Design review: a nanobody against a YCII-related domain-containing protein

The starting design is a nanobody (VHH) with no reliably modelled position on its target, a YCII-related domain-containing protein from the Terrabacteria group. All structures and changes in binding here come from computation, not measurement.

Target sequence: MKFLISVIDDLSNSGTPAEMEAINAFNDGLRNNGQWIFAWGLQAPETATVIDNRNGANTETGKPLFEAKENFSGLWLIEAADAETAKKLAYDASKACNRKVELRPLH

Starting design: QWQLVESGGGLVQAGGSLRLSCTASGFDISDADNGWYRQTAGNEREWVAFISDKGTISYADSVKGRFTISRDNAKNTVYLQMNSLKPEDTAVYYCAALDASLLDMSWGQGTPVTVSS

Folding the sequences together gives this model.
Amino acid sequence: MKFLISVIDDLSNSGTPAEMEAINAFNDGLRNNGQWIFAWGLQAPETATVIDNRNGANTETGKPLFEAKENFSGLWLIEAADAETAKKLAYDASKACNRKVELRPLH
Amino acid sequence: QWQLVESGGGLVQAGGSLRLSCTASGFDISDADNGWYRQTAGNEREWVAFISDKGTISYADSVKGRFTISRDNAKNTVYLQMNSLKPEDTAVYYCAALDASLLDMSWGQGTPVTVSS
């Protein structure tokens, strides 16, 4: 089964040596267990562009979709045997990056 | 695609100095958190020095006051100036980067440092 782990940032922390090590160890665990598909970080929310061209609306806004304290800042795409395994991995991911995450299954 | 290449290692007498360099290709070093680590045979890699993407610097207690991490964004290079070297500093030194565009850590190949008494 495939799951998306979305990383949520509120800009309250910055990278640390401990975080760098923890993310590396978590990612190695995913690879060693065949659970790694893809991971990517995003640039700051100020770089976002919202485009809405439904029905030819031709709308473009140079800011994040939601004016919120928390913003989407990255992702892991993982392979896990079941939802309980994926939830455990999401707890480990959140601890490693010291950020809130959202776990969502793929179709 | 992402590569880190360390250089500047070698043999030095105790009390001497070395400057290690870590040049990145495939990404901008200024967008990353960077660290220096070292490893002796049969042991885990040990964190040595860190510089964040915002320029925040920290050191392991064992090297404070002797080692200095710095970054030259124009050369896409991170440095480790190692002064007052001790035999205990003998290790293979690795450069590492965590880039925001790749939620993953990149490692160099390592540069050996030997400090003789």

Substitutions are always in the binder, and each variant is built on, and compared with, the best design so far.

1. F50L/S101W changes CDR2 and CDR3, where neither original residue has contacts that can be trusted. When it comes to this pair, predicted binding gets worse. The variant also lacks a reliable pose, so contacts cannot explain the loss.

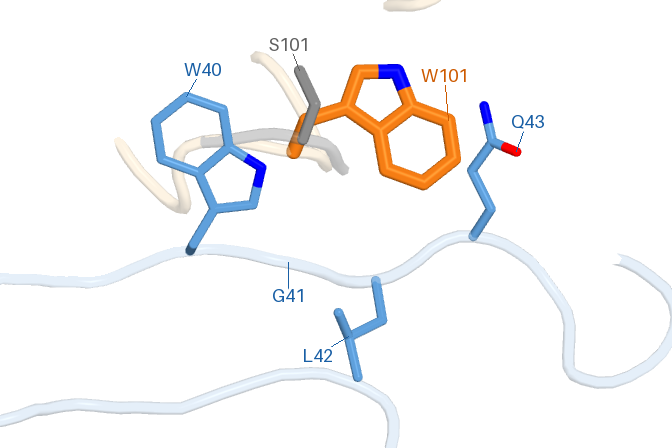
S101W near target W40, G41, L42 and Q43, with the old side chain gray, the new one orange and target residues blue. The close-ups each come from a single predicted structure, whose polar contacts are dashed; a bond that most other predictions lack is treated as absent in the text.

2. F50M/L102H puts methionine in CDR2 and histidine in CDR3, again with no known contacts to start from. The expected effect on affinity is detrimental. Placement remains uncertain, and neither substitution can be singled out.

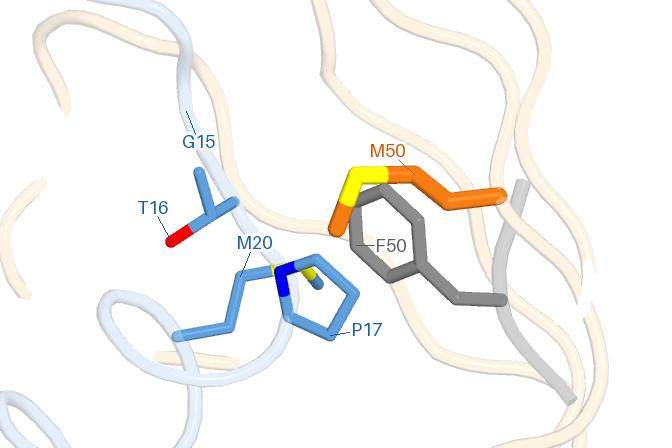
F50M beside target G15, T16, P17 and M20.

3. F50I/D104Y removes a ring from CDR2 and trades a CDR3 charge for a ring, both at sites without defined contacts. With F50I/D104Y, modelled binding weakens. No dependable pose emerges to show why, and the starting design stays.

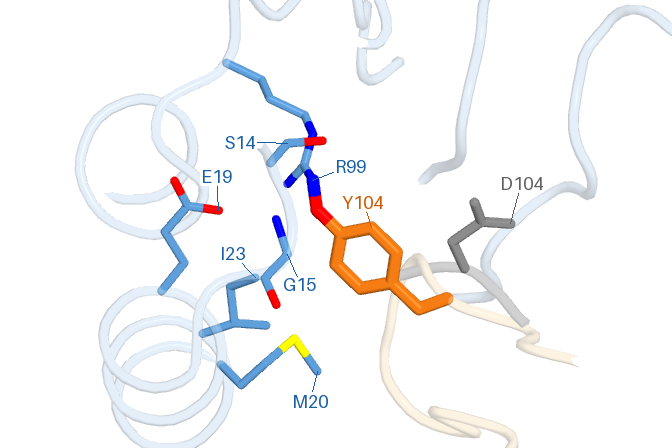
D104Y, with the old binder laid onto the new pose, near target E19, M20, I23 and R99.

4. L103F replaces a CDR3 leucine, whose contacts are undefined, with a larger aromatic residue. Predicted binding to the target gets better, and L103F is carried forward. The binder now has a credible pose: F103 packs against target V7, W40 and W76 and makes a backbone hydrogen bond to target N27. A broad ring probably fills this hydrophobic patch of strand residues better than leucine does.

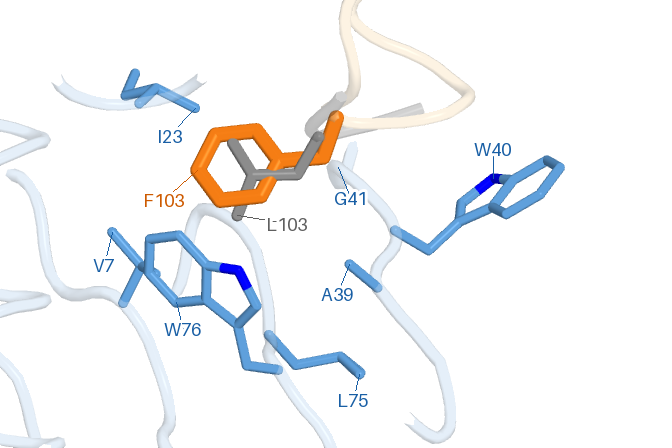
L103F among target V7, I23, W40, L75 and W76.

5. S101E changes a CDR3 serine that rests on target W40 and makes a backbone hydrogen bond to it. Essentially no effect on affinity is expected, and the variant is set aside. E101 keeps those contacts and adds a backbone-to-backbone hydrogen bond with target G41, which brings no evident gain here.

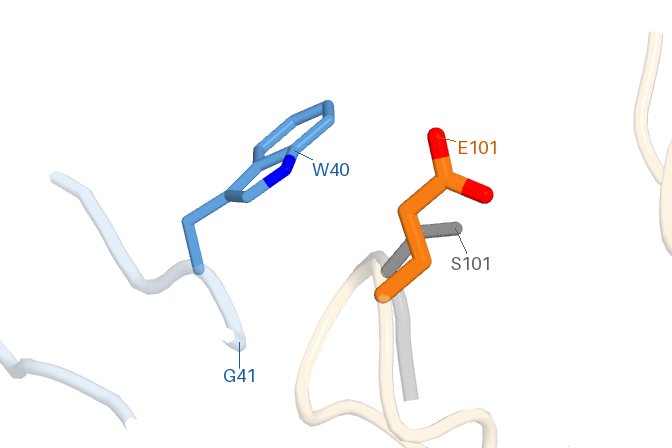
S101E beside target W40 and G41.

6. D104S/M105L alters adjacent CDR3 residues. D104 forms a hydrogen bond to target N27 and a salt bridge with target R31, while M105 lies against target M20 and N24. With this pair, predicted binding weakens sharply. The pose becomes uncertain. Serine cannot keep the salt bridge, and branched leucine may fit less well than flexible methionine, so either could be responsible.

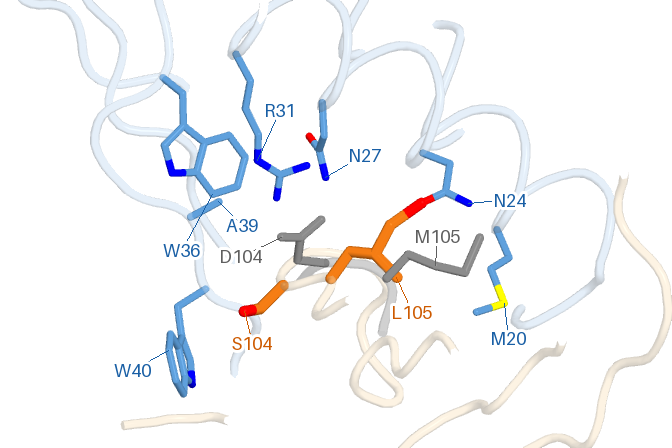
D104S/M105L near target M20, N24, N27, R31 and W36.

7. S52Q/F103L lengthens a CDR2 serine that grazes target G15 and removes the ring lying on target V7, W40 and W76. Modelled binding gets much worse, and the binder loses its defined position. Undoing the gain of variant 4 probably contributes, though the share due to S52Q is unknown.

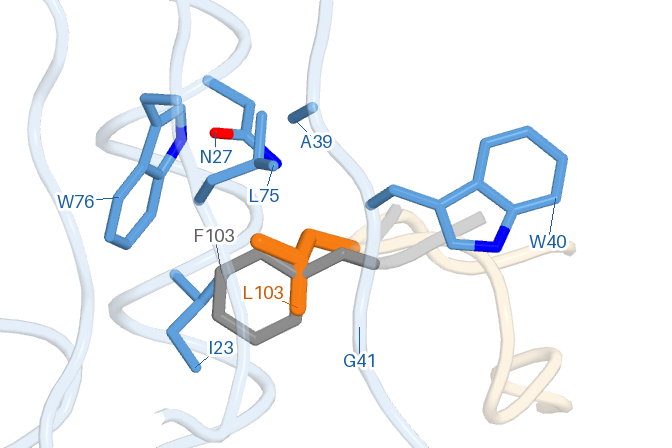
F103L among target I23, N27, W40, L75 and W76.

8. S52D puts a negative charge where serine lightly touches target G15. The predicted effect on affinity is detrimental. No reliable pose remains. A carboxylate may be poorly accommodated beside this target loop, but there are no contacts to confirm that.

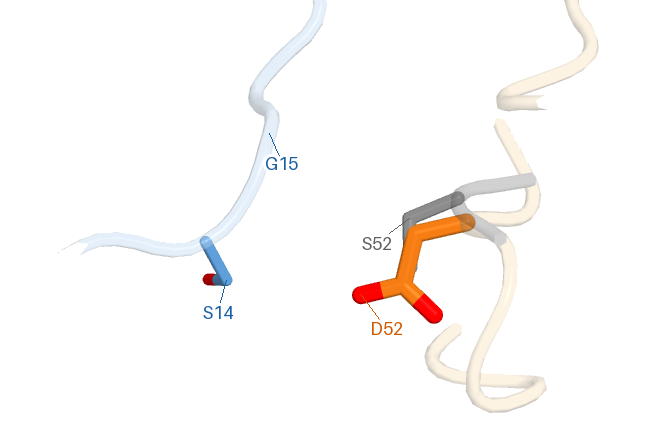
S52D beside target S14 and G15.

9. D33T/A97V introduces beta-branched side chains in CDR1, where D33 brushes target G15 and M20, and in CDR3, where A97 just reaches target M20. With D33T/A97V, binding is expected to weaken greatly. The variant cannot be placed with confidence. Crowding around target M20 is one possible cause, and the loss of the aspartate another.

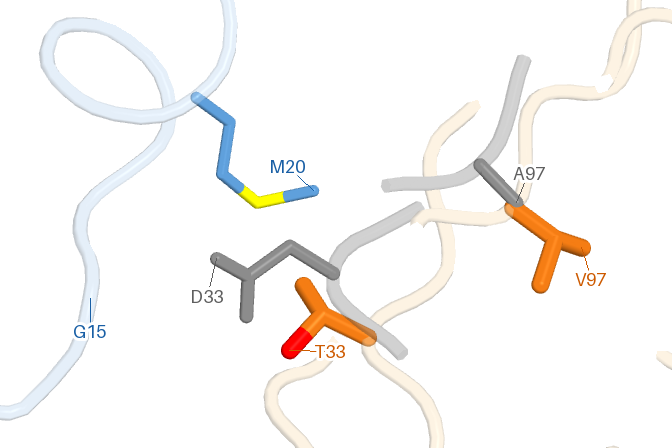
D33T/A97V near target G15 and M20.

10. D99I/S101E replaces a CDR3 aspartate that has no persistent target contact, along with the serine resting on target W40. When it comes to this pair, predicted binding gets much better, and both substitutions are carried forward. E101 keeps the contacts with target W40 and adds the backbone bond with target G41, while I99 has no steady partner on the target. Because S101E alone is neutral, the gain appears to need D99I, by itself or together with E101. The contacts do not explain it; isoleucine may favor the bound shape of the loop.

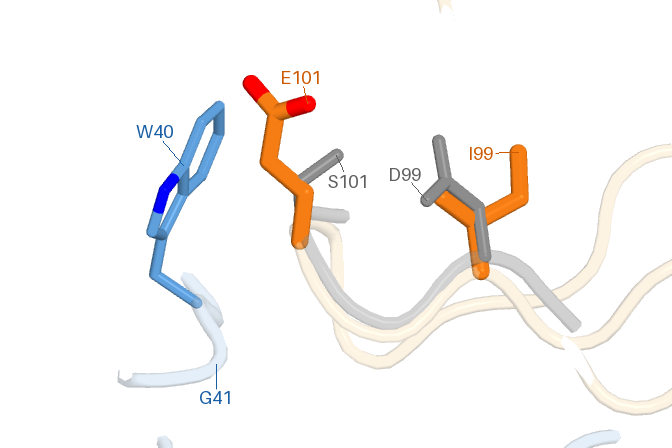
D99I/S101E with target W40 and G41.

11. L98G/E101R removes a CDR3 side chain packed against target M20 and I23, and reverses the charge of the residue bonded to target W40 and G41. The expected effect on affinity is strongly detrimental. The pose is no longer dependable. Glycine gives up hydrophobic packing and may loosen the loop, but arginine could also contribute.

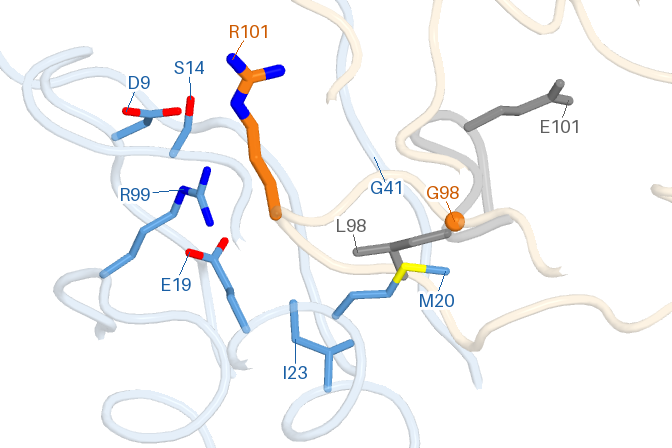
L98G/E101R, laid onto the earlier design's pose, near target E19, M20, I23 and G41.

12. F50Y/E101D adds a hydroxyl to the CDR2 ring covering target G15, T16, P17 and M20, and shortens the glutamate beside target W40 and G41. With these substitutions, modelled binding weakens greatly. Y50 keeps the packing and gains a hydrogen bond to the backbone of target G15, while D101 holds on to target W40 but loses the bond with G41. The cost could come from burying the hydroxyl or from shifting CDR3. Either way, an added hydrogen bond does not guarantee a better design.

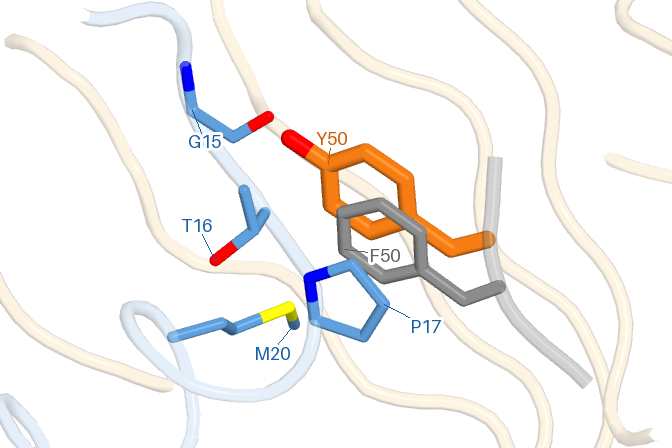
F50Y beside target G15, T16, P17 and M20.

13. D33T, this time alone, changes the CDR1 aspartate that skims target G15 and M20. Predicted binding to the target gets much worse. T33 retains only a faint contact with target M20, a difference too small to explain the result. Aspartate may support the local loop shape or charge balance, and its loss may also matter in variant 9.

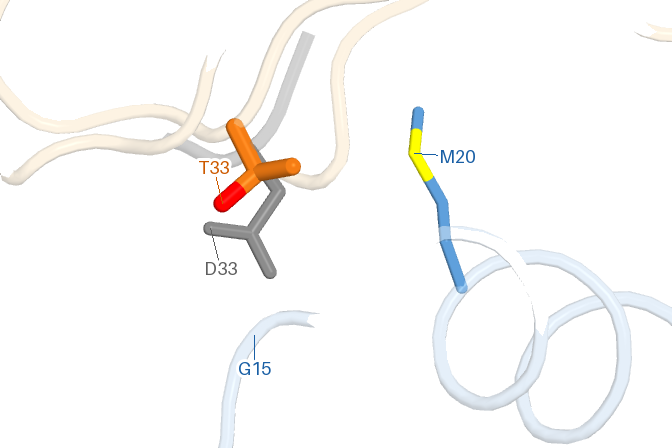
D33T near target G15 and M20.

14. G35F/L98V puts a ring on a CDR1 glycine that just reaches target M20, and shortens the leucine lying on target M20 and I23. The computed effect on affinity is severely detrimental. The binder has no clear placement. Phenylalanine may crowd the interface, valine may lack leucine's reach, or both.

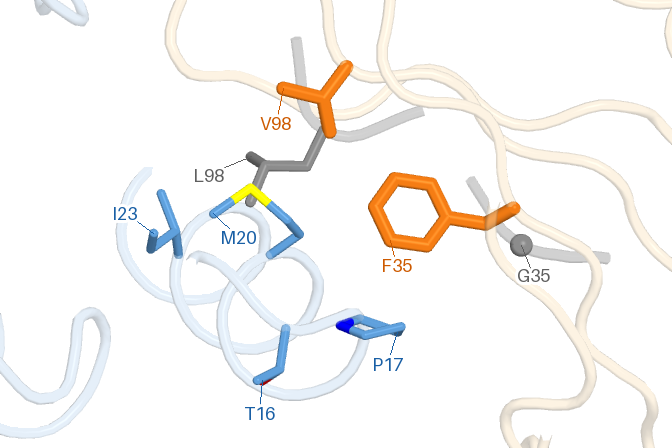
G35F/L98V near target T16, P17, M20 and I23.

15. D33S/F50M replaces the aspartate near target G15 and M20 and the ring spanning target G15, T16, P17 and M20. With D33S/F50M, predicted binding falls steeply. M50 loses target G15, although S33 now packs against target M20 and binder F103 reaches target I23. The result fits a preference for aspartate at 33 or phenylalanine at 50, without separating them.

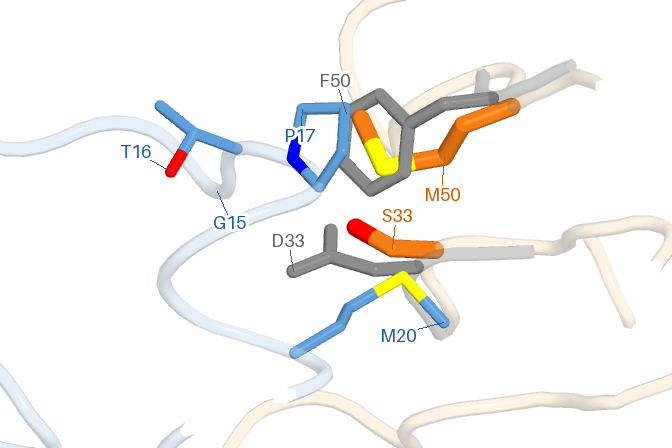
D33S/F50M beside target G15, T16, P17 and M20.

16. F103N puts a small polar amide in place of the ring on target V7, W40 and W76. Modelled binding gets much worse. N103 keeps the backbone bond to target N27 and the contact with W40, but loses V7 and W76. Binder E101 also loses its contacts with target W40 and G41, while binder A100 picks up target W40 and binder L102 picks up target I23 and N27. The ring therefore seems both to fill the hydrophobic patch and to hold CDR3 in register.

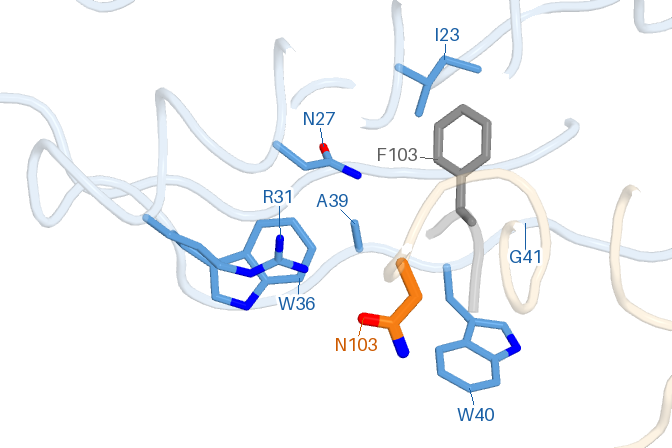
F103N among target I23, N27, W36, W40 and G41.

17. S58E/L102I lengthens a CDR2 serine that grazes target P17 and reshapes a CDR3 leucine resting on target W40. The expected effect on affinity is strongly beneficial, and both substitutions are kept. E58 packs against target P17, I102 stays on target W40, and binder F103 gains target I23. Fuller coverage of the proline and a better seated CDR3 are both plausible reasons, but neither substitution is tested alone.

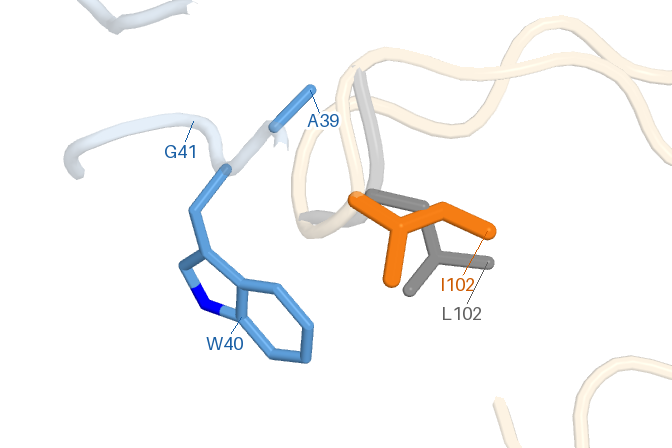
L102I beside target A39, W40 and G41.

The best design overall is variant 17, which carries S58E/D99I/S101E/L102I/L103F. It is predicted to bind far better than the starting design, and its interface is modelled with confidence.

Final design: QWQLVESGGGLVQAGGSLRLSCTASGFDISDADNGWYRQTAGNEREWVAFISDKGTIEYADSVKGRFTISRDNAKNTVYLQMNSLKPEDTAVYYCAALIAEIFDMSWGQGTPVTVSS

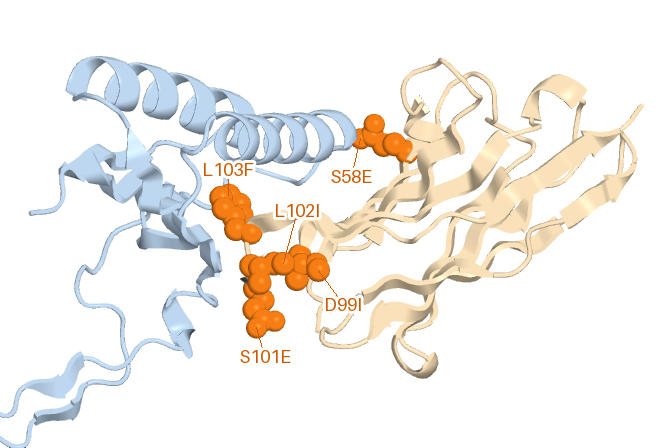
The whole final complex, with the target pale blue, the binder pale orange and side chains that differ from the start as orange spheres.

For this target, the predictions favor a CDR3 laid against the strand residues W40 and G41. The best supported requirement is phenylalanine at binder position 103, which meets target V7, I23, W40 and W76 and outperforms both leucine and asparagine. Nearby, binder A100 and E101 pair their backbones with target G41, while binder I102 and framework W2 cover target W40. Acidic binder D104 complements target N27 and R31. Isoleucine at 99 is favored over aspartate alongside E101, despite lacking a steady contact.

The predictions also favor largely hydrophobic cover over the target surface from G15 to N24. Binder F50, L98 and M105 surround target M20, binder W47 and E58 lie against target P17, and binder Y37 meets target E21. E58 and I102 are best retained as a pair.

The clearest things to avoid are losing the ring at 103, D33T and S52D; the latter two show that a light contact does not make a position free to change. Replacing F50, trimming L98, altering D104 and M105, or adding bulk at 35 or 97 also goes with weaker predicted binding, although that evidence comes only from paired substitutions.